# Side-chain replacements in a minibinder against an NlpC/P60 protein

The target was a bacterial NlpC/P60 domain-containing protein.

Target sequence: MSWINDYLTVPYVDGGRDMHGFDCWGLVRDVLHRQFNTPLLESFGHVCPDDKPLLTDSYLQVVPDFLPGSCNPGAVACGFRGDCLIHVGIVINNGQTQILHTGRQYGKPLLTSPRAFRRLFQRCEFFYYECDLKNLSQQA

Starting binder: SKEFEEMLKKVDPKASLSELQETLMSMFASLTGLPEDFSVEGLSPEDRALFLEYNRQFWKYVRANQ

Computed backbone of the complex, before any changes:
């Protein structure tokens, strides 16, 4: 997929929120907005990716608008250690279901199978933004 | 909705995130008569909209009572 290739070259940057550099949330947020028509979500640009309690609080701020679901394209993949959110990725269709994510240890984005991604964490959960369903119900 | 609000008051907001998620799913199944292993993705549009409403109330309660 051509749009996926555009992301794969973007360097990892702590607090990065655009095509000059992304951190894990920055990448997910941009893909959700550009590829899945989600409103541009809260940036949390002030949150250091290594500050896992602050990352977890950011999760709690947005989770009311997300619904739990399966590992399917458009879902945010959340990796936990206990109650601590430690990493996020975005589920995409690249001919097969894969998870697009980035991290300081990798230096740039990578594609990981769902099975490989789940093995990185004690618990992995998937969530969908449901703005479009709510909007359709309200507008109809 | 009053029934949901009454159940919500009994939730321990300091439980683990996974326990809280399971509690929300169990509360919804109880209120709608769905099996405990329902999937949100499999809900009717009407039930999914209701779940979103309860999901918002649930997590706002949890966050407010941290």
């Amino acid at each position: 997929m051509s749009w996926i290739n555009d992301y794969l070259t973007v360097p990892y940057v702590d607090g990065g929120r655009d095509m000059h550099g992304f951190d894990c949330w920055g990448l997910v947020r941009d893909v959700l907005h550009r590829q899945f028509n989600t409103p541009l979500l809260e940036s949390f640009g002030h949150v250091c990716p290594d500050d896992k309690p602050l990352l977890t609080d950011s999760y709690l701020q947005v989770v009311p608008d997300f619904l739990p679901g399966s590992c399917n394209p458009g879902a945010v993949a959340c990796g936990f250690r206990g109650d601590c959110l430690i990493h996020v990725g975005i589920v995409i269709n690249n001919g097969q279901t894969q998870i697009l994510h980035t991290g300081r240890q990798y230096g740039k984005p990578l594609l990981t199978s769902p099975r490989a991604f789940r093995r990185l964490f004690q618990r992995c959960e998937f969530f969908y933004y449901e703005c479009d369903l709510k909007n359709l119900s309200q507008q109809a | 909705s009053k029934e949901f609000e009454e159940m919500l008051k009994k939730v321990d907001p300091k439980a683990s995130l996974s326990e809280l998620q399971e509690t929300l799913m169990s509360m919804f199944a109880s209120l709608t008569g769905l099996p405990e292993d329902f999937s949100v993705e499999g809900l009717s549009p009407e039930d999914r909209a209701l779940f979103l409403e309860y999901n918002r109330q649930f997590w706002k309660y949890v966050r407010a009572n941290q």

All structures and effects on binding described here were computed predictions, and none was measured.

## Serine 16 to histidine, asparagine 55 to tyrosine

The calculation strongly disfavored a mutant with His16 and Tyr55 relative to the starting binder, which remained the baseline. Binder Ser16 had only grazed target Asp83, whereas Asn55, in the binder's third helix, had hydrogen-bonded to the backbone of target Val63, Pro64 and Phe66. The mutant could not be placed reliably. A bulky ring probably fitted poorly so near the target backbone, though the histidine may have contributed.

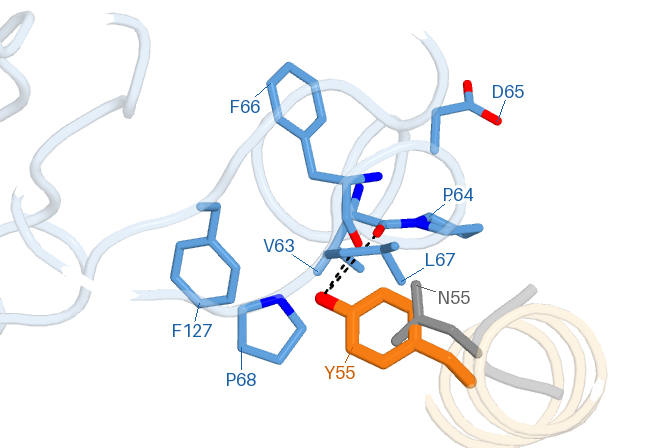
Asparagine 55 to tyrosine, with the old side chain gray, the new one orange, and target residues Val63 through Pro68 and Phe127 blue. Dashes in these pictures mark polar contacts in a single prediction; the description keeps to bonds found in a majority of the models.

## Serine 16 to alanine, lysine 60 to leucine

The mutant with Ala16 and Leu60 was favored and became the baseline. Binder Leu60 settled against target Pro64, which the lysine had scarcely reached, while loop position 16 stayed marginal. Binder Arg63 gained a hydrogen bond to the backbone of target Gln61, and binder Asn55 lost its bond to target Val63. Leucine suits proline's nonpolar ring, but neither replacement was tested alone.

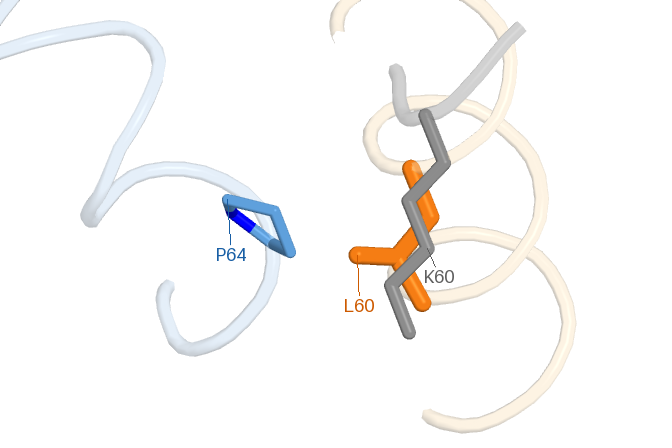
Lysine 60 to leucine beside target Pro64.

## Leucine 17 to lysine, serine 18 to glutamate

Placing Lys17 and Glu18 in the binder's second helix was strongly disfavored. Leu17 had rested against target Tyr59 and bonded through its backbone to target Asp83, while Ser18 had touched target Arg123. With the two new charges, no dependable binding arrangement emerged, so there were no new contacts to explain the loss.

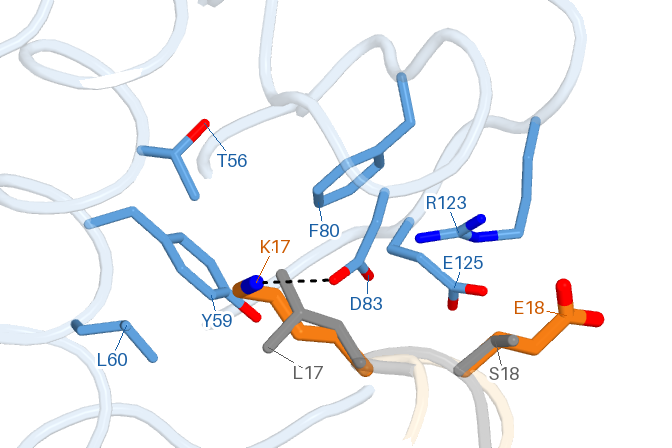
Leucine 17 to lysine and serine 18 to glutamate near target Tyr59, Asp83 and Arg123.

## Leucine 52 to asparagine, asparagine 55 to tyrosine

The calculation heavily disfavored Asn52 with Tyr55. Binder Leu52 had lain against target Leu67, Glu130 and Leu136, and Asn55 had bonded to the backbone of target Pro64 and Phe66. The mutant's placement was uncertain. Two such results with Tyr55 suggested that the small amide mattered, although each included a second replacement.

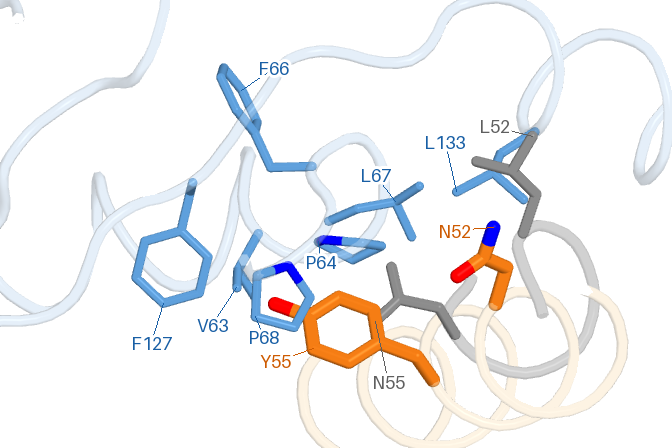
Leucine 52 to asparagine and asparagine 55 to tyrosine near target Pro64, Phe66 and Leu67.

## Leucine 60 to phenylalanine, arginine 63 to leucine

A binder carrying Phe60 and Leu63 was disfavored. Phe60 still met target Pro64. Leu63 touched target Leu60 and Gln61, but its nonpolar side chain could not reproduce arginine's hydrogen bond to the Gln61 backbone. That loss was a plausible cause, though it could not be separated from the added bulk at binder position 60.

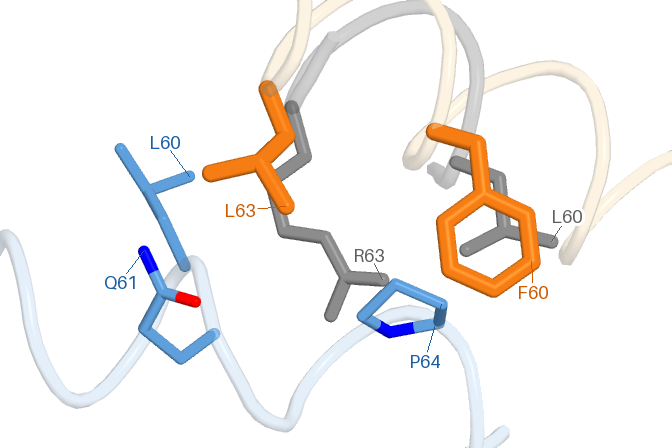
Leucine 60 to phenylalanine and arginine 63 to leucine with target Leu60, Gln61 and Pro64.

## Glutamine 21 to lysine, alanine 49 to glutamate

The calculation disfavored the pairing of Lys21 and Glu49. In the second helix, Lys21 kept glutamine's contact with target Pro68 and added a salt bridge to target Glu125. Glu49 made no lasting contact, where alanine had brushed target Leu136. Meanwhile, binder Met25 left target Pro68, and binder Arg48 lost its salt bridge to target Glu130. Those losses may have outweighed the new charge pair.

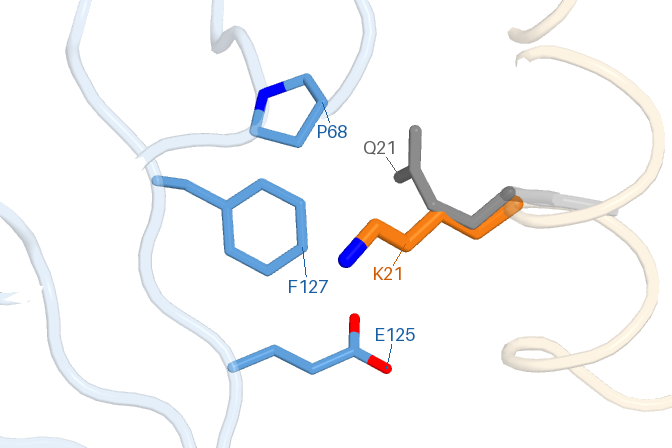
Glutamine 21 to lysine near target Pro68, Glu125 and Phe127.

## Leucine 34 to isoleucine

Isoleucine at position 34 was essentially neutral, and the baseline kept its leucine. Neither side chain made a persistent contact with the target from this binder loop, which probably explained why exchanging such similar residues mattered little.

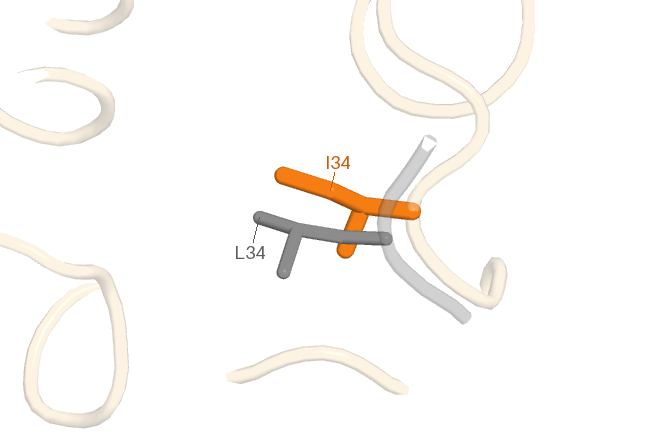
Leucine 34 to isoleucine, with no target residue near enough to draw.

## Leucine 17 to asparagine, glutamate 53 to isoleucine

Together, Asn17 and Ile53 were strongly disfavored. Asn17 still touched target Tyr59, but the backbone hydrogen bond to target Asp83 disappeared. Binder position 53, in the third helix, engaged the target neither before nor after. A short polar residue may have suited the tyrosine ring less well, but the contacts did not fully explain so large a loss.

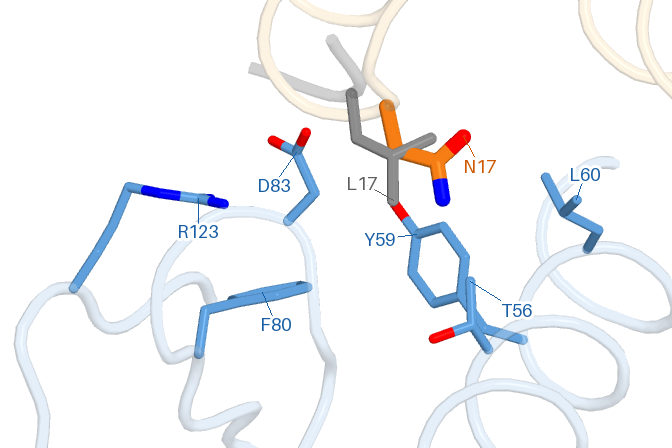
Leucine 17 to asparagine near target Tyr59, Phe80 and Asp83.

## Leucine 17 to lysine

On its own, Lys17 was disfavored by the calculation. It preserved the backbone hydrogen bond to target Asp83, added a salt bridge to that residue and reached target Leu60, but it gave up target Tyr59. Charged groups must shed water to pair, so the bridge may not have repaid the lost nonpolar contact.

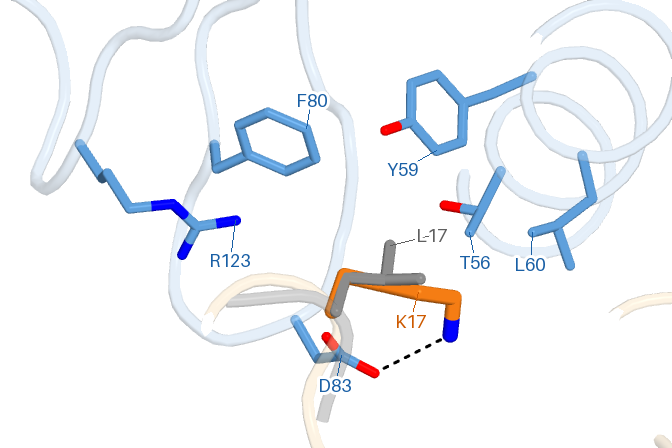
Leucine 17 to lysine near target Tyr59, Leu60 and Asp83.

## Arginine 56 to valine, arginine 63 to leucine

The mutant with Val56 and Leu63 was disfavored by a wide margin. Binder Arg56 had only skimmed target Pro64, while Arg63 had bonded to the backbone of target Gln61. Without them, the prediction found no convincing complex. Both Leu63 mutants had now lost ground, consistent with a useful role for that bond, although valine's poor fit in helices could also have mattered.

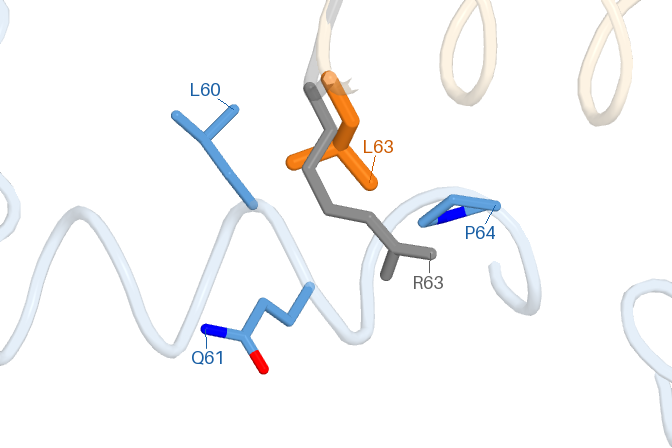
Arginine 63 to leucine beside target Leu60, Gln61 and Pro64.

## Valine 40 to glycine, glutamate 41 to alanine

Trimming a binder loop to Gly40 and Ala41 was strongly disfavored. Val40 had covered target Leu67 and Pro68, and Glu41 had lain along target Gly69 and Ser70, hydrogen-bonding to target Ser70 and Asn72. The mutant had no well-defined position on the target. It removed nonpolar surface and hydrogen-bonding groups at once, so either loss could have been responsible.

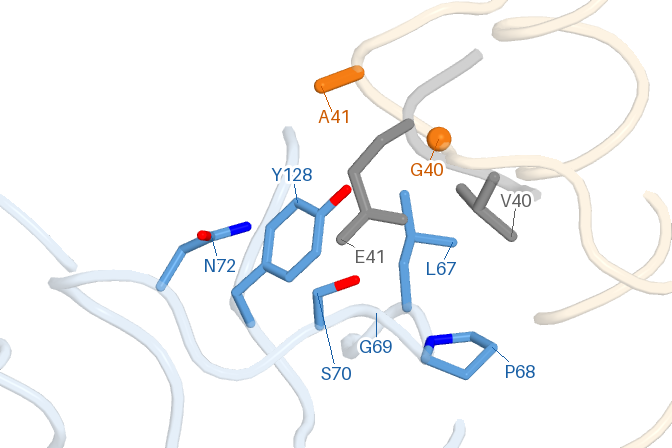
Valine 40 to glycine and glutamate 41 to alanine, overlaid on the baseline pose near target Leu67, Pro68 and Ser70.

## Leucine 17 to arginine

The calculation strongly disfavored Arg17. It retained contact with target Tyr59, reached target Phe80 and formed a salt bridge with target Glu125, but its positive charge lay close to target Arg123. The backbone bond to target Asp83 vanished, as did binder Ser18's contact with that arginine. Repulsion and local displacement were likely costs.

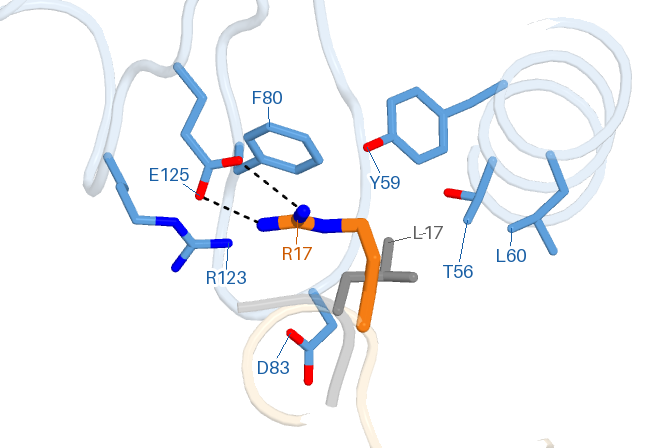
Leucine 17 to arginine among target Tyr59, Asp83, Arg123 and Glu125.

## Leucine 17 to lysine, leucine 52 to alanine

Lys17 combined with Ala52 was favored, and both entered the baseline. This time the lysine held target Tyr59 and Leu60 along with its salt bridge and backbone bond to target Asp83. Ala52 kept only target Leu67 of leucine's partners, and binder Arg48 traded its bridge to target Glu130 for contact with target Leu133.

Because Lys17 alone had been disfavored, Ala52 made the difference in this background. The smaller residue perhaps let the helices settle differently, but its value without Lys17 was untested.

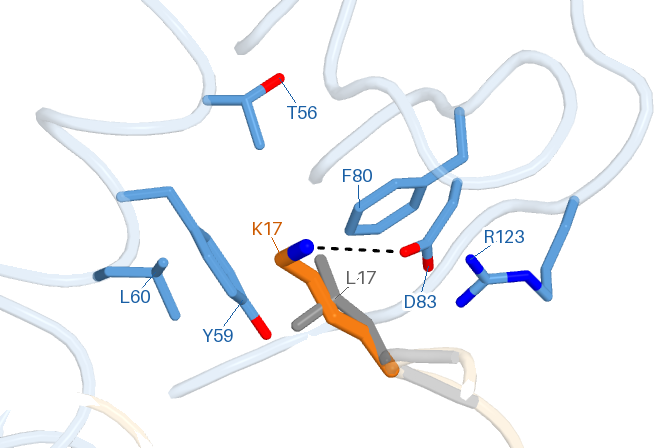
Leucine 17 to lysine among target Thr56, Tyr59, Leu60 and Asp83.

## Lysine 17 to arginine, phenylalanine 51 to histidine

Against the new baseline, Arg17 with His51 was strongly disfavored. The replacements removed the lysine paired with target Asp83 and the third-helix phenyl ring resting on target Leu67 and Pro68, and no trustworthy pose remained. Arginine had already fared badly at position 17, and the more polar histidine may have added to the damage.

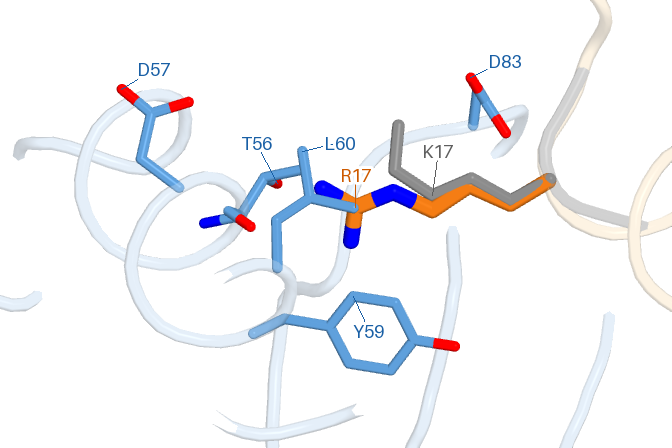
Lysine 17 to arginine, overlaid on the baseline pose near target Tyr59, Leu60 and Asp83.

## Glutamine 21 to valine, proline 45 to threonine

The calculation disfavored the mutant bearing Val21 and Thr45. Val21 kept target Pro68 and added target Phe127, while binder position 45 stayed out of steady contact. Among other shifts, binder Lys17 lost its packing and backbone bond with target Asp83, and binder Glu41 stopped packing against target Ser70. The extra nonpolar contact apparently did not offset these disturbances, which either replacement might have caused.

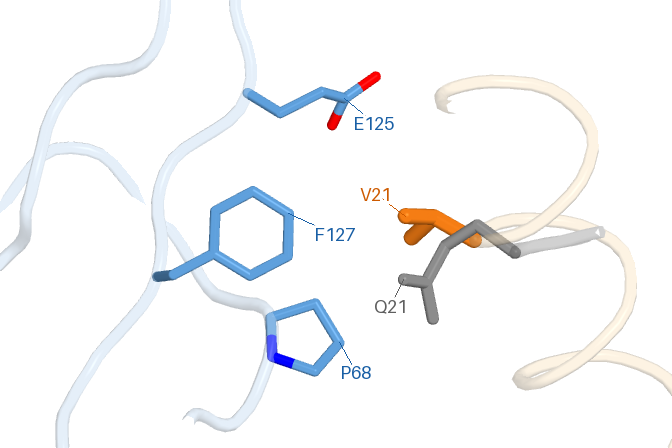
Glutamine 21 to valine near target Pro68, Glu125 and Phe127.

## Arginine 48 to glutamine, phenylalanine 51 to histidine

Introducing Gln48 and His51 was heavily disfavored. Arg48 had leaned on target Leu133, and Phe51 on target Leu67 and Pro68. The binder now adopted a different pose, with Gln48 just brushing target Asn72 and Thr97, and His51 grazing target Ser70 and Asn72. Both His51 mutants suggested that the phenyl ring helped seat the binder, though neither isolated it.

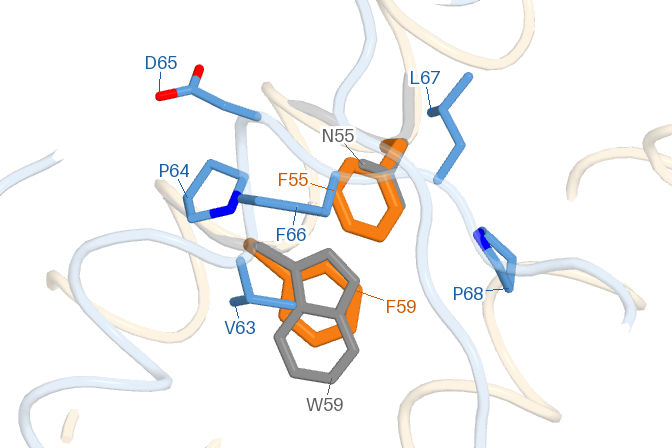
Arginine 48 to glutamine and phenylalanine 51 to histidine near target Ser70, Asn72 and Thr97, with the baseline overlaid on the mutant's pose.

## Phenylalanine 51 to tyrosine

Tyrosine at position 51 was disfavored. Its ring stayed on target Leu67 but left target Pro68, as did binder Gln21. Binder Ser18 also lost target Arg123, and binder Arg48 returned from target Leu133 to target Glu130. Since only a hydroxyl had been added, this nonpolar patch seemed to tolerate little extra size or polarity.

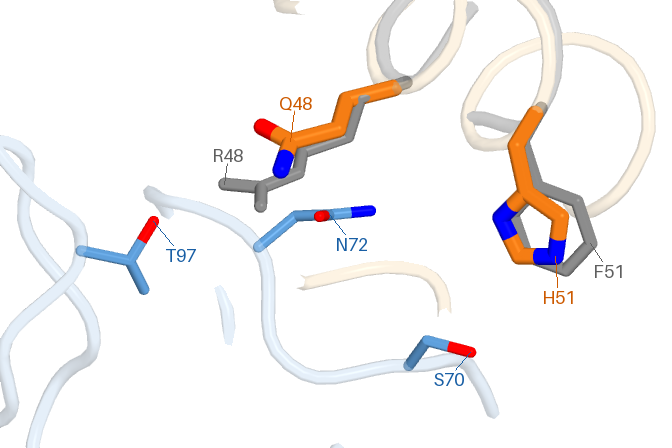
Phenylalanine 51 to tyrosine beside target Leu67 and Pro68.

## Serine 18 to glutamate

The calculation favored Glu18, which was carried forward. It kept serine's contact with target Arg123 and added a salt bridge to it, apparently outweighing the nearby negative charge of target Glu125. Lys17 and Glu18 had been strongly disfavored together when the binder still had Leu52, so their predicted value depended on the alanine in another helix.

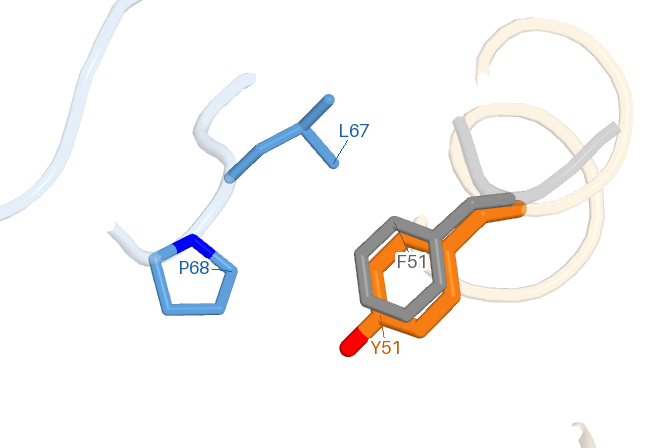
Serine 18 to glutamate beside target Arg123 and Glu125.

## The final design and what the target wants

This last mutant was the best overall, and the calculation strongly favored it over the start. It carried serine 16 to alanine, leucine 17 to lysine, serine 18 to glutamate, leucine 52 to alanine and lysine 60 to leucine.

Final binder: SKEFEEMLKKVDPKAAKEELQETLMSMFASLTGLPEDFSVEGLSPEDRALFAEYNRQFWLYVRANQ

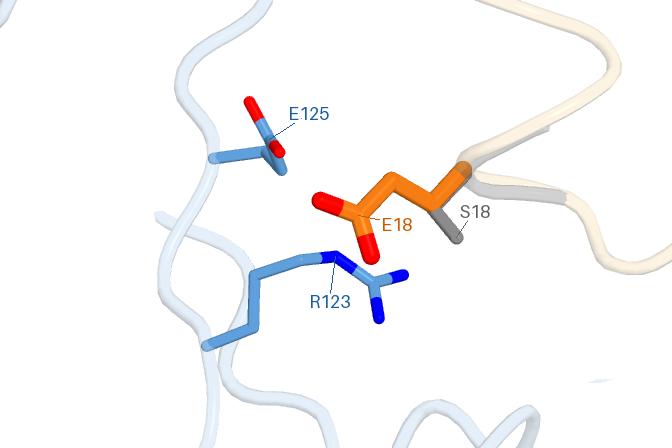
Serine 18 to glutamate in the binder, with target Arg123 and Glu125.



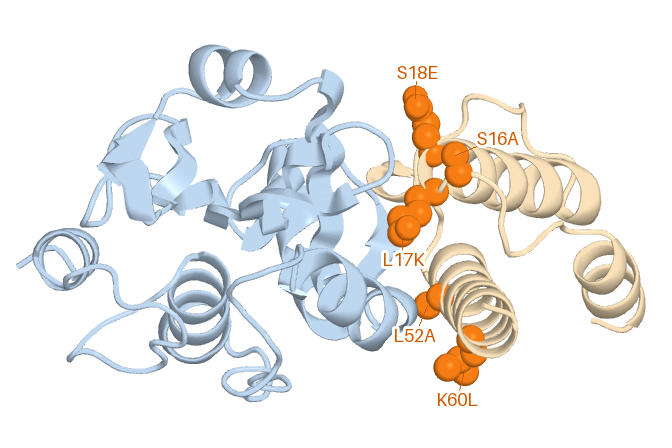
The whole final complex, with the target pale blue, the binder pale orange and side chains that differ from the start as orange spheres.

The predictions favored nonpolar cover for target Leu67 and Pro68, supplied by binder Phe51 and Val40 and flanked by binder Gln21, Met25 and Ala52. Farther along, binder Trp59 covered target Val63 and Pro64, with binder Leu60 sharing the proline. Favored designs also kept hydrogen-bonding side chains: binder Asn55 for the backbone of target Pro64 and Phe66, binder Arg63 for that of target Gln61, and binder Glu41 for target Ser70. Most evidence for these roles came from paired replacements.

On the binder's second helix, the predictions favored complementary charges, with lysine at 17 facing target Asp83 and glutamate at 18 facing target Arg123, provided that binder position 52 held the small alanine. They disfavored arginine at binder position 17 and more polar rings at 51, as well as mutants that put aromatic rings at 55, trimmed the loop side chains at 40 and 41, or replaced Arg63 with leucine. A new salt bridge did not by itself improve predicted binding, and the favored ones came with the contacts to target Tyr59, Pro68 and Asp83 preserved.